# Designing a minibinder for a bacterial HMA domain

This site asks a binder to cover nonpolar surface with acidic side chains close by. A target helix mixes alanine, leucine and methionine with glutamate and aspartate, while the neighbouring strand and loop offer serine hydroxyls, backbone groups and a tyrosine. Any polar group that the binder shields from water risks being left without a partner.

The target is a bacterial HMA domain-containing protein: MAIKPMLFWLIHCSSMTKTYKVSGMDCASCATLIEMDLEDAGIDASCSYSKETLEIESDHDIKKVKEIVKKAGYNIA

The starting design is a 77-residue minibinder: SMIKDEFDRYLDEARRNPDEKAEIIQKAVATVIKRVRAVGDKALAKEVKKYVVDRLKDLIPEKEVQGFKAVLDKYLP

Computed backbone of the complex, before any changes:
Amino acid sequence: MAIKPMLFWLIHCSSMTKTYKVSGMDCASCATLIEMDLEDAGIDASCSYSKETLEIESDHDIKKVKEIVKKAGYNIA
Amino acid sequence: SMIKDEFDRYLDEARRNPDEKAEIIQKAVATVIKRVRAVGDKALAKEVKKYVVDRLKDLIPEKEVQGFKAVLDKYLP
């Protein structure tokens, strides 16, 4: 039952993928726009309008991501 | 072409999986934009844009098609 610290760290490391909630996204083309705007900024991201999420597996500057998403008309919660 | 064939495979999957249709189309359009930009051929870009828009007209409402067309026009010549 007790989770050892090493196992806890392994679980933590396996969640290096960051998932953000994107508010106000109500069309699939909007998600494509966000994804492509991030790609142009060098950020490989996957945006889902049905889940209202933005998933990024790589290192990224969250301030830059938030700016790009906000410029597209949406917000990361 | 290979790009059109790849797009068609995405659309076939969307038809087979109606609960995920919007998500699959979102991915298909993003993938096509990335593929066409990698080639860097303006005539190919125009050809693929028309093909994608025409195929989407058979699958989703016109309002949604126009959303994807705007994204295509933004990212492809």

All structures and changes in binding described here are computational predictions, not measurements. The binder meets the target with its helices 2 and 4. Each trial makes substitutions in the template, meaning the best design so far.

## Trial 1: E23Y, K34Q and K74H

As a variant of the template, the design with E23Y, K34Q and K74H is predicted to be a far weaker binder. In the template, binder E23 hydrogen-bonds to target S48 and S50, binder K34 forms salt bridges with target E35 and E39, and binder K74 pairs with target D37 while resting on L33.

The variant cannot be placed reliably, so its contacts are unknown. Removing positive charge opposite an acidic helix is a plausible cost, but no single substitution can be blamed. The starting design remains the template.

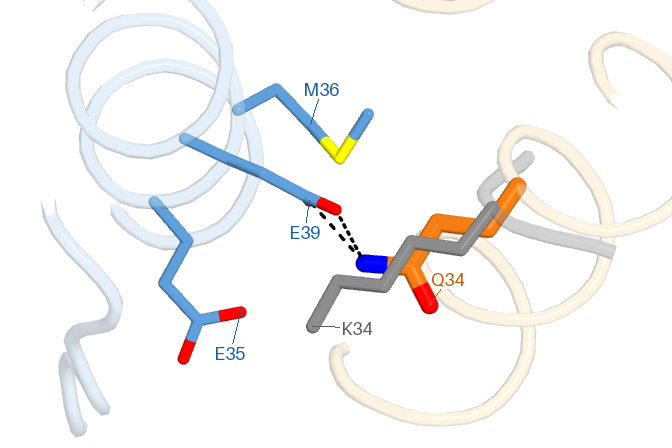
Binder K34Q is shown with the old side chain in gray, the new one in orange, and target E35, M36 and E39 in blue. Each close-up shows one of several predicted models, with close polar atoms joined by dashes; the discussion ignores those that don't recur across predictions.

## Trial 2: K34E, F68S and Y75H

Given K34E, F68S and Y75H, the model expects greatly diminished binding. Again, no dependable bound arrangement emerges. K34E puts a negative charge where lysine pairs with target E35 and E39. F68S removes the ring covering target A28 and S29, and Y75H shrinks the side chain lying against target M36, D37 and D40. Repulsion and lost packing may both contribute, and none of the substitutions is kept.

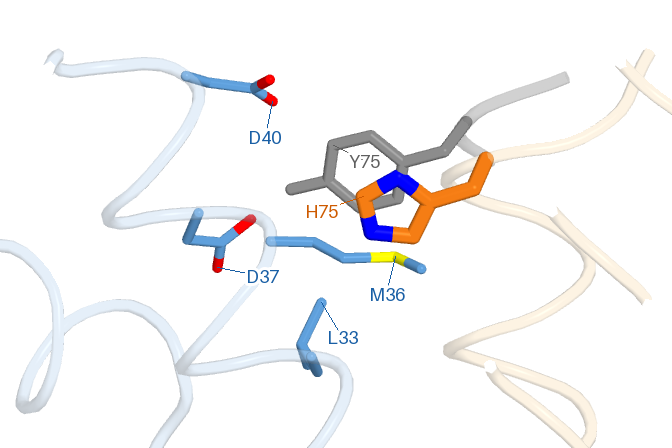
Binder Y75H is shown with target L33, M36, D37 and D40.

## Trial 3: E23D, V29N and A30T

Together, E23D, V29N and A30T likely make a tighter binder than the template, according to the model. The shorter binder D23 keeps the hydrogen bonds to target S48 and S50 and adds bonds to the backbone of Y49 and S50. Binder T30 packs against target E35 and hydrogen-bonds to it, where alanine only grazes the helix. Binder N29 largely gives up valine's contact with target T32, and binder K34 loses its salt bridge to target E35.

The new hydrogen bonds plausibly outweigh these losses, though this trial cannot divide the credit. All three substitutions enter the template.

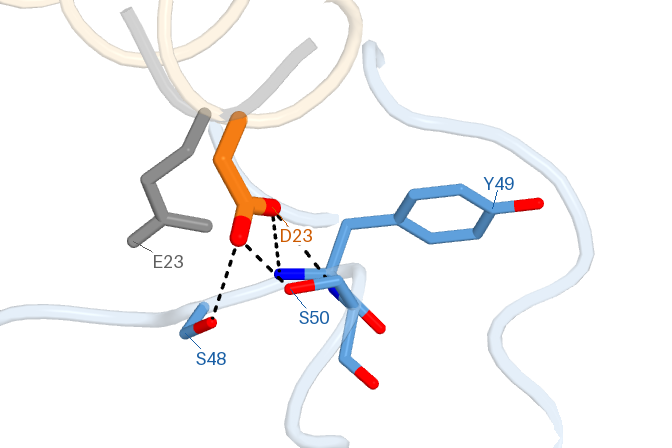
Binder E23D is shown with target S48, Y49 and S50.

## Trial 4: F68L

The thing to know about F68L is that it weakens the predicted interaction. Binder F68, on helix 4, lies against target A28 and S29, whereas leucine only brushes S29. Several hydrogen bonds elsewhere also rearrange. These small target residues probably need a large side chain to reach and cover them, and the template keeps F68.

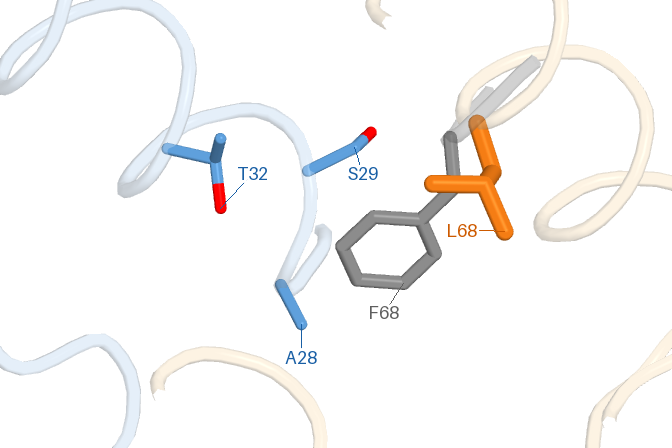
Binder F68L is shown with target A28, S29 and T32.

## Trial 5: I33L

The I33L variant is predicted to be a weaker binder than the template. Either side chain reaches from helix 2 to target M36, and the only other change is a new hydrogen bond from binder T30 to target T32. The contacts do not explain the loss. I33 stays.

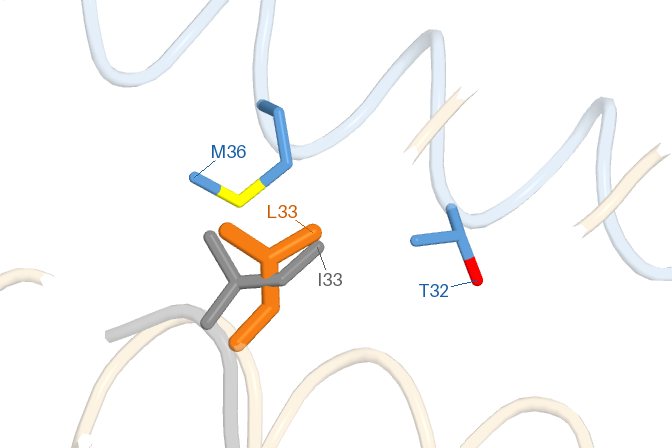
Binder I33L is shown with target T32 and M36.

## Trial 6: N29M

With N29M, the model expects essentially unaltered binding. Asparagine and methionine both make only glancing contact with target T32, so the longer, less polar side chain apparently finds nothing more to cover. The template retains N29.

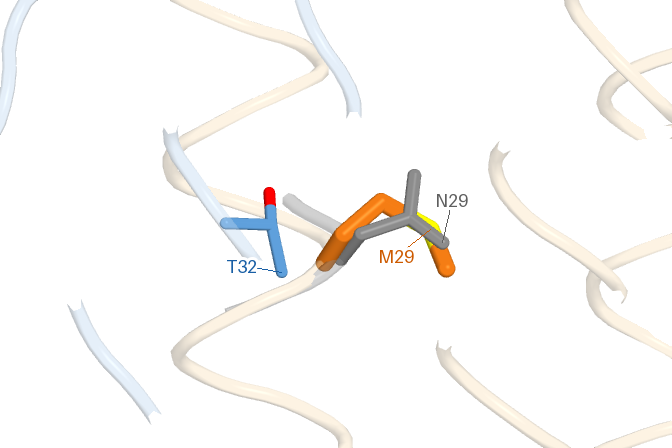
Binder N29M is shown with target T32.

## Trial 7: D23F, Q26M and R37T

D23F, Q26M and R37T are predicted to make a much looser binder. In the template, binder D23 hydrogen-bonds along target S48 to S50, binder Q26 bonds to target E35 and the C47 backbone, and binder R37 pairs with target D40 while lying against M36.

The variant has no trustworthy placement. Phenylalanine cannot reproduce aspartate's hydrogen bonds, and threonine lacks arginine's reach and charge, but the individual costs are unresolved. The template is unchanged.

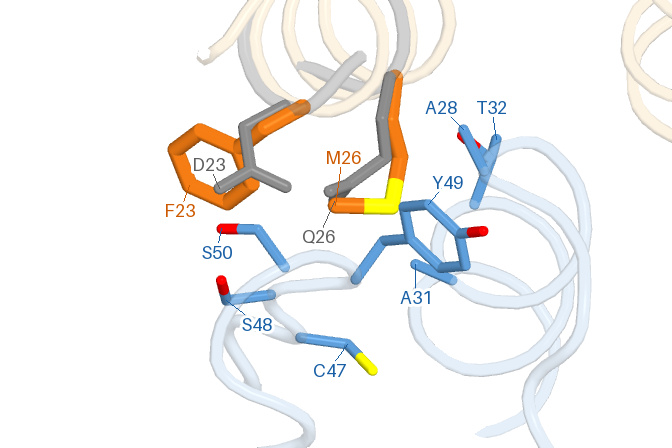
Binder Q26M and D23F are laid onto the earlier design's pose beside target A28, A31, T32 and C47 to S50.

## Trial 8: A22Q, T30K and Y75K

The combination of A22Q, T30K and Y75K weakens the modelled interaction. Binder Q22 keeps the contact with target Y49 and adds A28. Binder K30 trades threonine's hydrogen bond for salt bridges to target E35 and E39. Binder K75 pairs with target D37 and D40, but of tyrosine's broad packing it retains only the contact with target M36. Meanwhile, binder D23 loses its bonds to target S48 and the Y49 backbone.

The added salt bridges apparently do not repay the lost packing and hydrogen bonds, even on an acidic surface. Nothing is carried forward.

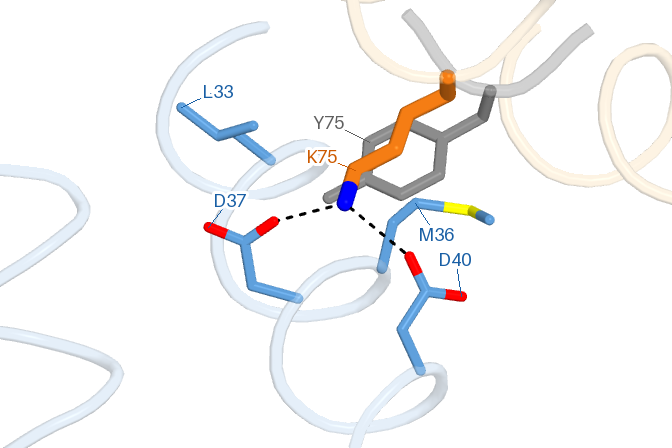
Binder Y75K is shown with target L33, M36, D37 and D40.

## Trial 9: Y75F

As a variant of the template, Y75F is predicted to be a stronger binder. The ring still covers target L33, M36, D37 and D40, although the hydrogen bonds to D37 disappear with the hydroxyl. Elsewhere, binder K27 gains a bond to the target C47 backbone and binder D23 loses its bond to target S48.

The position's value therefore seems to lie in the ring, and the hydroxyl may cost more to remove from water than its bonds return. F75 joins the template.

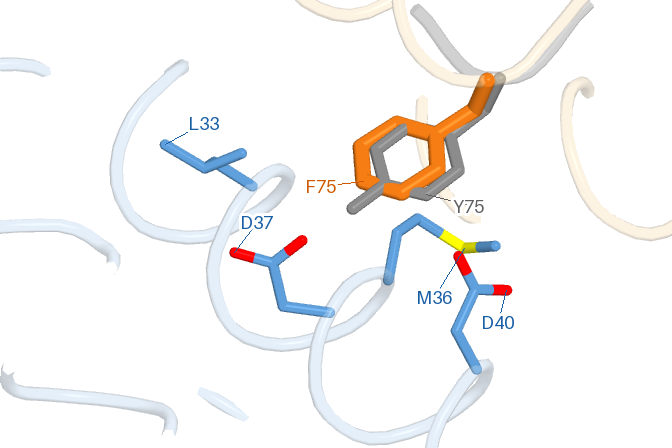
Binder Y75F is shown with target L33, M36, D37 and D40.

## Trial 10: Q26L

Given Q26L, the model expects improved binding. Leucine gives up glutamine's hydrogen bonds to target E35 and the C47 backbone. It stays against target A28 and A31, picks up Y49, and still bonds to target T32 through its own backbone. Binder D23 regains its bond to target S48, and binder K34 forms a salt bridge with target E39, while binder K27 lets go of target C47.

The alanines and the tyrosine ring plausibly form a nonpolar patch better suited to leucine than to an amide. L26 is carried forward.

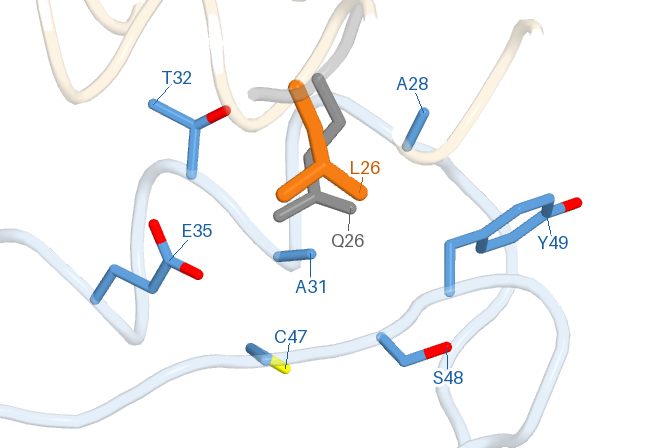
Binder Q26L is shown with target A28, A31, T32, E35 and C47 to Y49.

## Trial 11: D19K

D19K leaves predicted binding neither tighter nor looser than the template's. Neither residue at this helix 2 position makes lasting contact with the target, although binder K27 loses a hydrogen bond to target S46. The charge reversal is probably too remote to matter, and D19 stays.

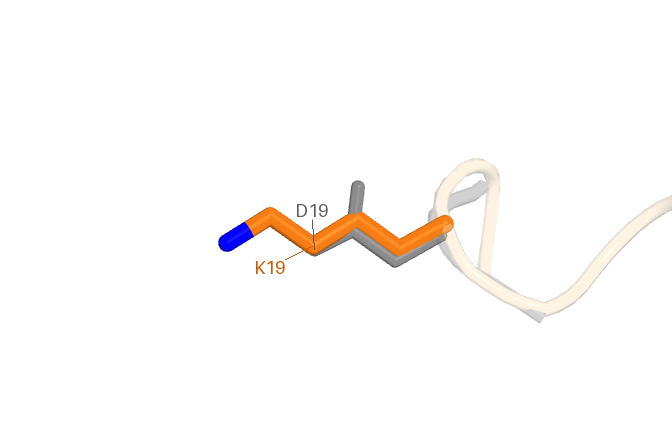
Binder D19K is shown with no target residue close enough to draw.

## Trial 12: L59V

The thing to know about L59V is that it leaves the computed interaction about where it is. The position lies on binder helix 3, where neither side chain steadily touches the target, which likely explains the indifference. The template keeps L59.

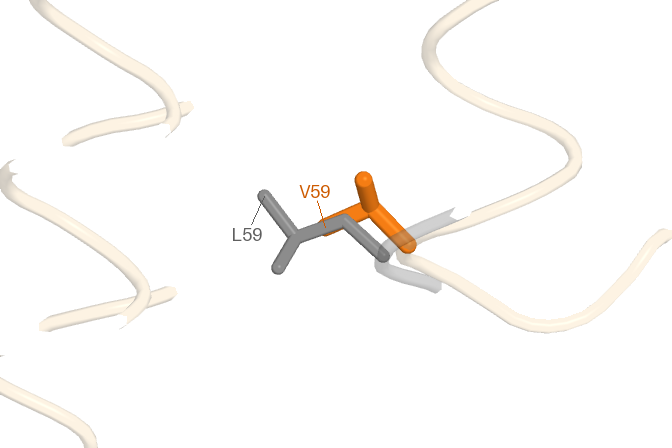
Binder L59V is shown with no target residue close enough to draw.

## Trial 13: N29R, T30W and K74L

The variant with N29R, T30W and K74L is predicted to be a far weaker binder. Its position on the target is uncertain, leaving only the old contacts as a guide. T30W replaces a small hydrogen-bond partner of target E35 with a bulky ring, N29R adds a long side chain near target T32, and K74L removes the charge that pairs with target D37. Crowding and the missing salt bridge are both possible causes. The template stands.

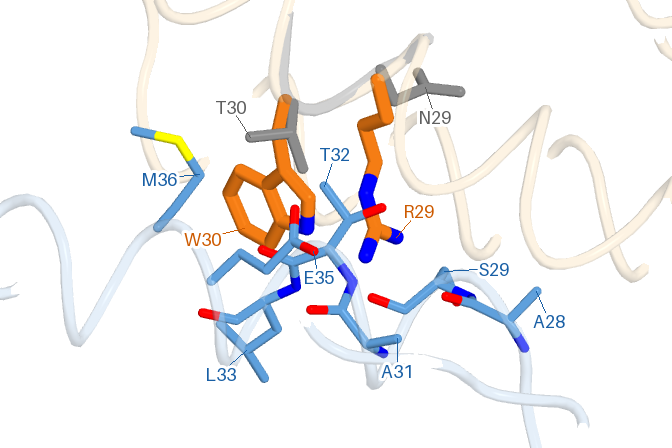
Binder T30W and N29R are laid onto the earlier design's pose beside target residues including T32, E35 and M36.

## Trial 14: T30A

With T30A, the model expects diminished binding. Threonine's hydrogen bond and packing with target E35 give way to faint contact with target T32, E35 and M36. Binder K34 also loses its salt bridge to target E39, and binder R37 comes away from target M36.

This reversion isolates one substitution from trial 3, albeit in a later template. It suggests that T30 contributes directly and may steady its neighbours. T30 is retained.

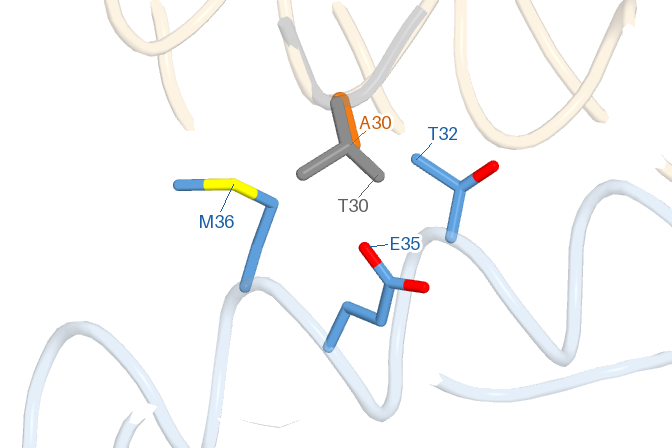
Binder T30A is shown with target T32, E35 and M36.

## Trial 15: L59V, V71I and F75Y

L59V, V71I and F75Y are expected to make a much looser binder than the template. Binder V59 stays clear of the target, and binder I71 meets target S29, T32 and L33 just as valine does. Binder Y75 hydrogen-bonds to target D37 instead of packing against it. On helix 2, binder L26 loses target A28 and Y49 and exchanges its backbone bond to T32 for packing.

L59V alone is neutral, and F75Y undoes an earlier gain. Extra bulk on helix 4 may shift helix 2 out of position, but V71I is never tested alone. None is kept.

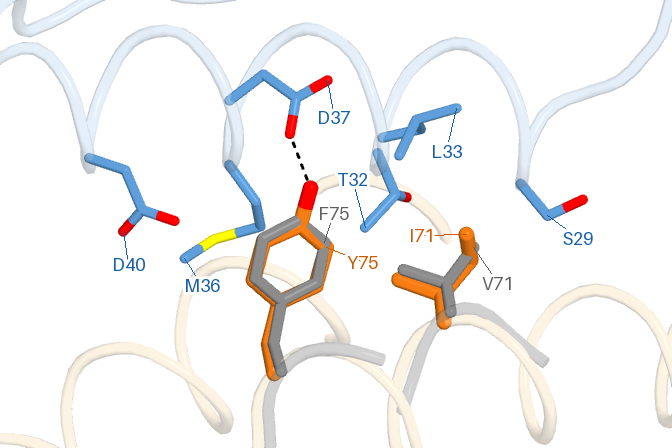
Binder F75Y and V71I are shown with target S29, T32, L33, M36, D37 and D40.

## Trial 16: K27H, I33Q and F75L

Together, K27H, I33Q and F75L greatly weaken the predicted interaction. Binder H27 bonds to the target C47 backbone in place of lysine's salt bridge to target E35 and hydrogen bond to S46. Binder Q33 sets a polar side chain against target M36, and binder L75 keeps target L33 and M36 but loses D37. The salt bridges from binder K34 and K74 also go, as does the contact of binder V71 with target T32.

Poorer nonpolar coverage and lost charge pairing probably both matter, in unknown shares. The template is unchanged.

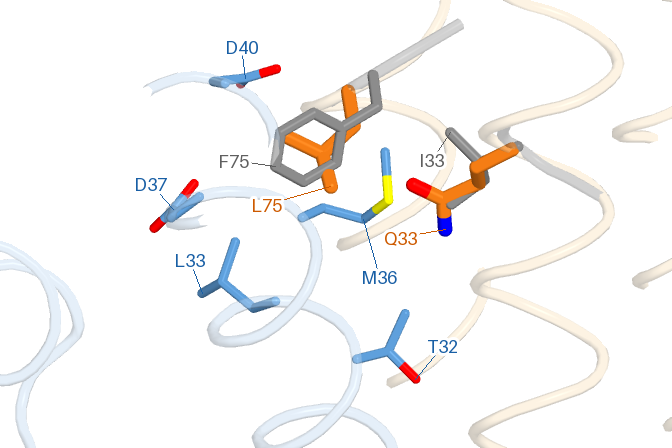
Binder F75L and I33Q are shown with target T32, L33, M36, D37 and D40.

## The final design: E23D, Q26L, V29N, A30T and Y75F

The best design is the template established in trial 10. It has a confidently modelled interface and is predicted to bind far better than the starting design.

Its sequence is: SMIKDEFDRYLDEARRNPDEKADIILKANTTVIKRVRAVGDKALAKEVKKYVVDRLKDLIPEKEVQGFKAVLDKFLP

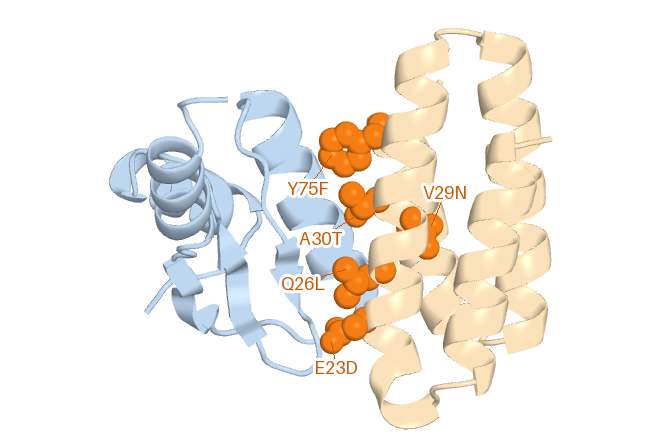
The final complex shows the target in pale blue and the binder in pale orange, with side chains that differ from the start as orange spheres.

## What this target wants from a binder

The predictions favor well-fitted nonpolar side chains: binder L26 against target A28, A31 and Y49, binder I33 against target M36, binder F68 over target A28 and S29, and binder F75 across target L33, M36 and D37. Binder V71 adds packing around target T32. Shape appears to matter, since leucine does worse at both 33 and 68.

Around this packing, they favor short polar side chains, with binder T30 at target E35 and, less certainly, binder D23 at target S48 to S50. Binder K27, K34, R37 and K74 pair with target E35, E39, D40 and D37, respectively. Every variant replacing one of these basic residues fares much worse, though always alongside other substitutions.

The predictions argue against polar groups at binder positions 26 and 75 and, from combined substitutions only, against bulk at 30 or trading packing for extra salt bridges. The single substitutions tried at 19, 29 and 59 make little difference.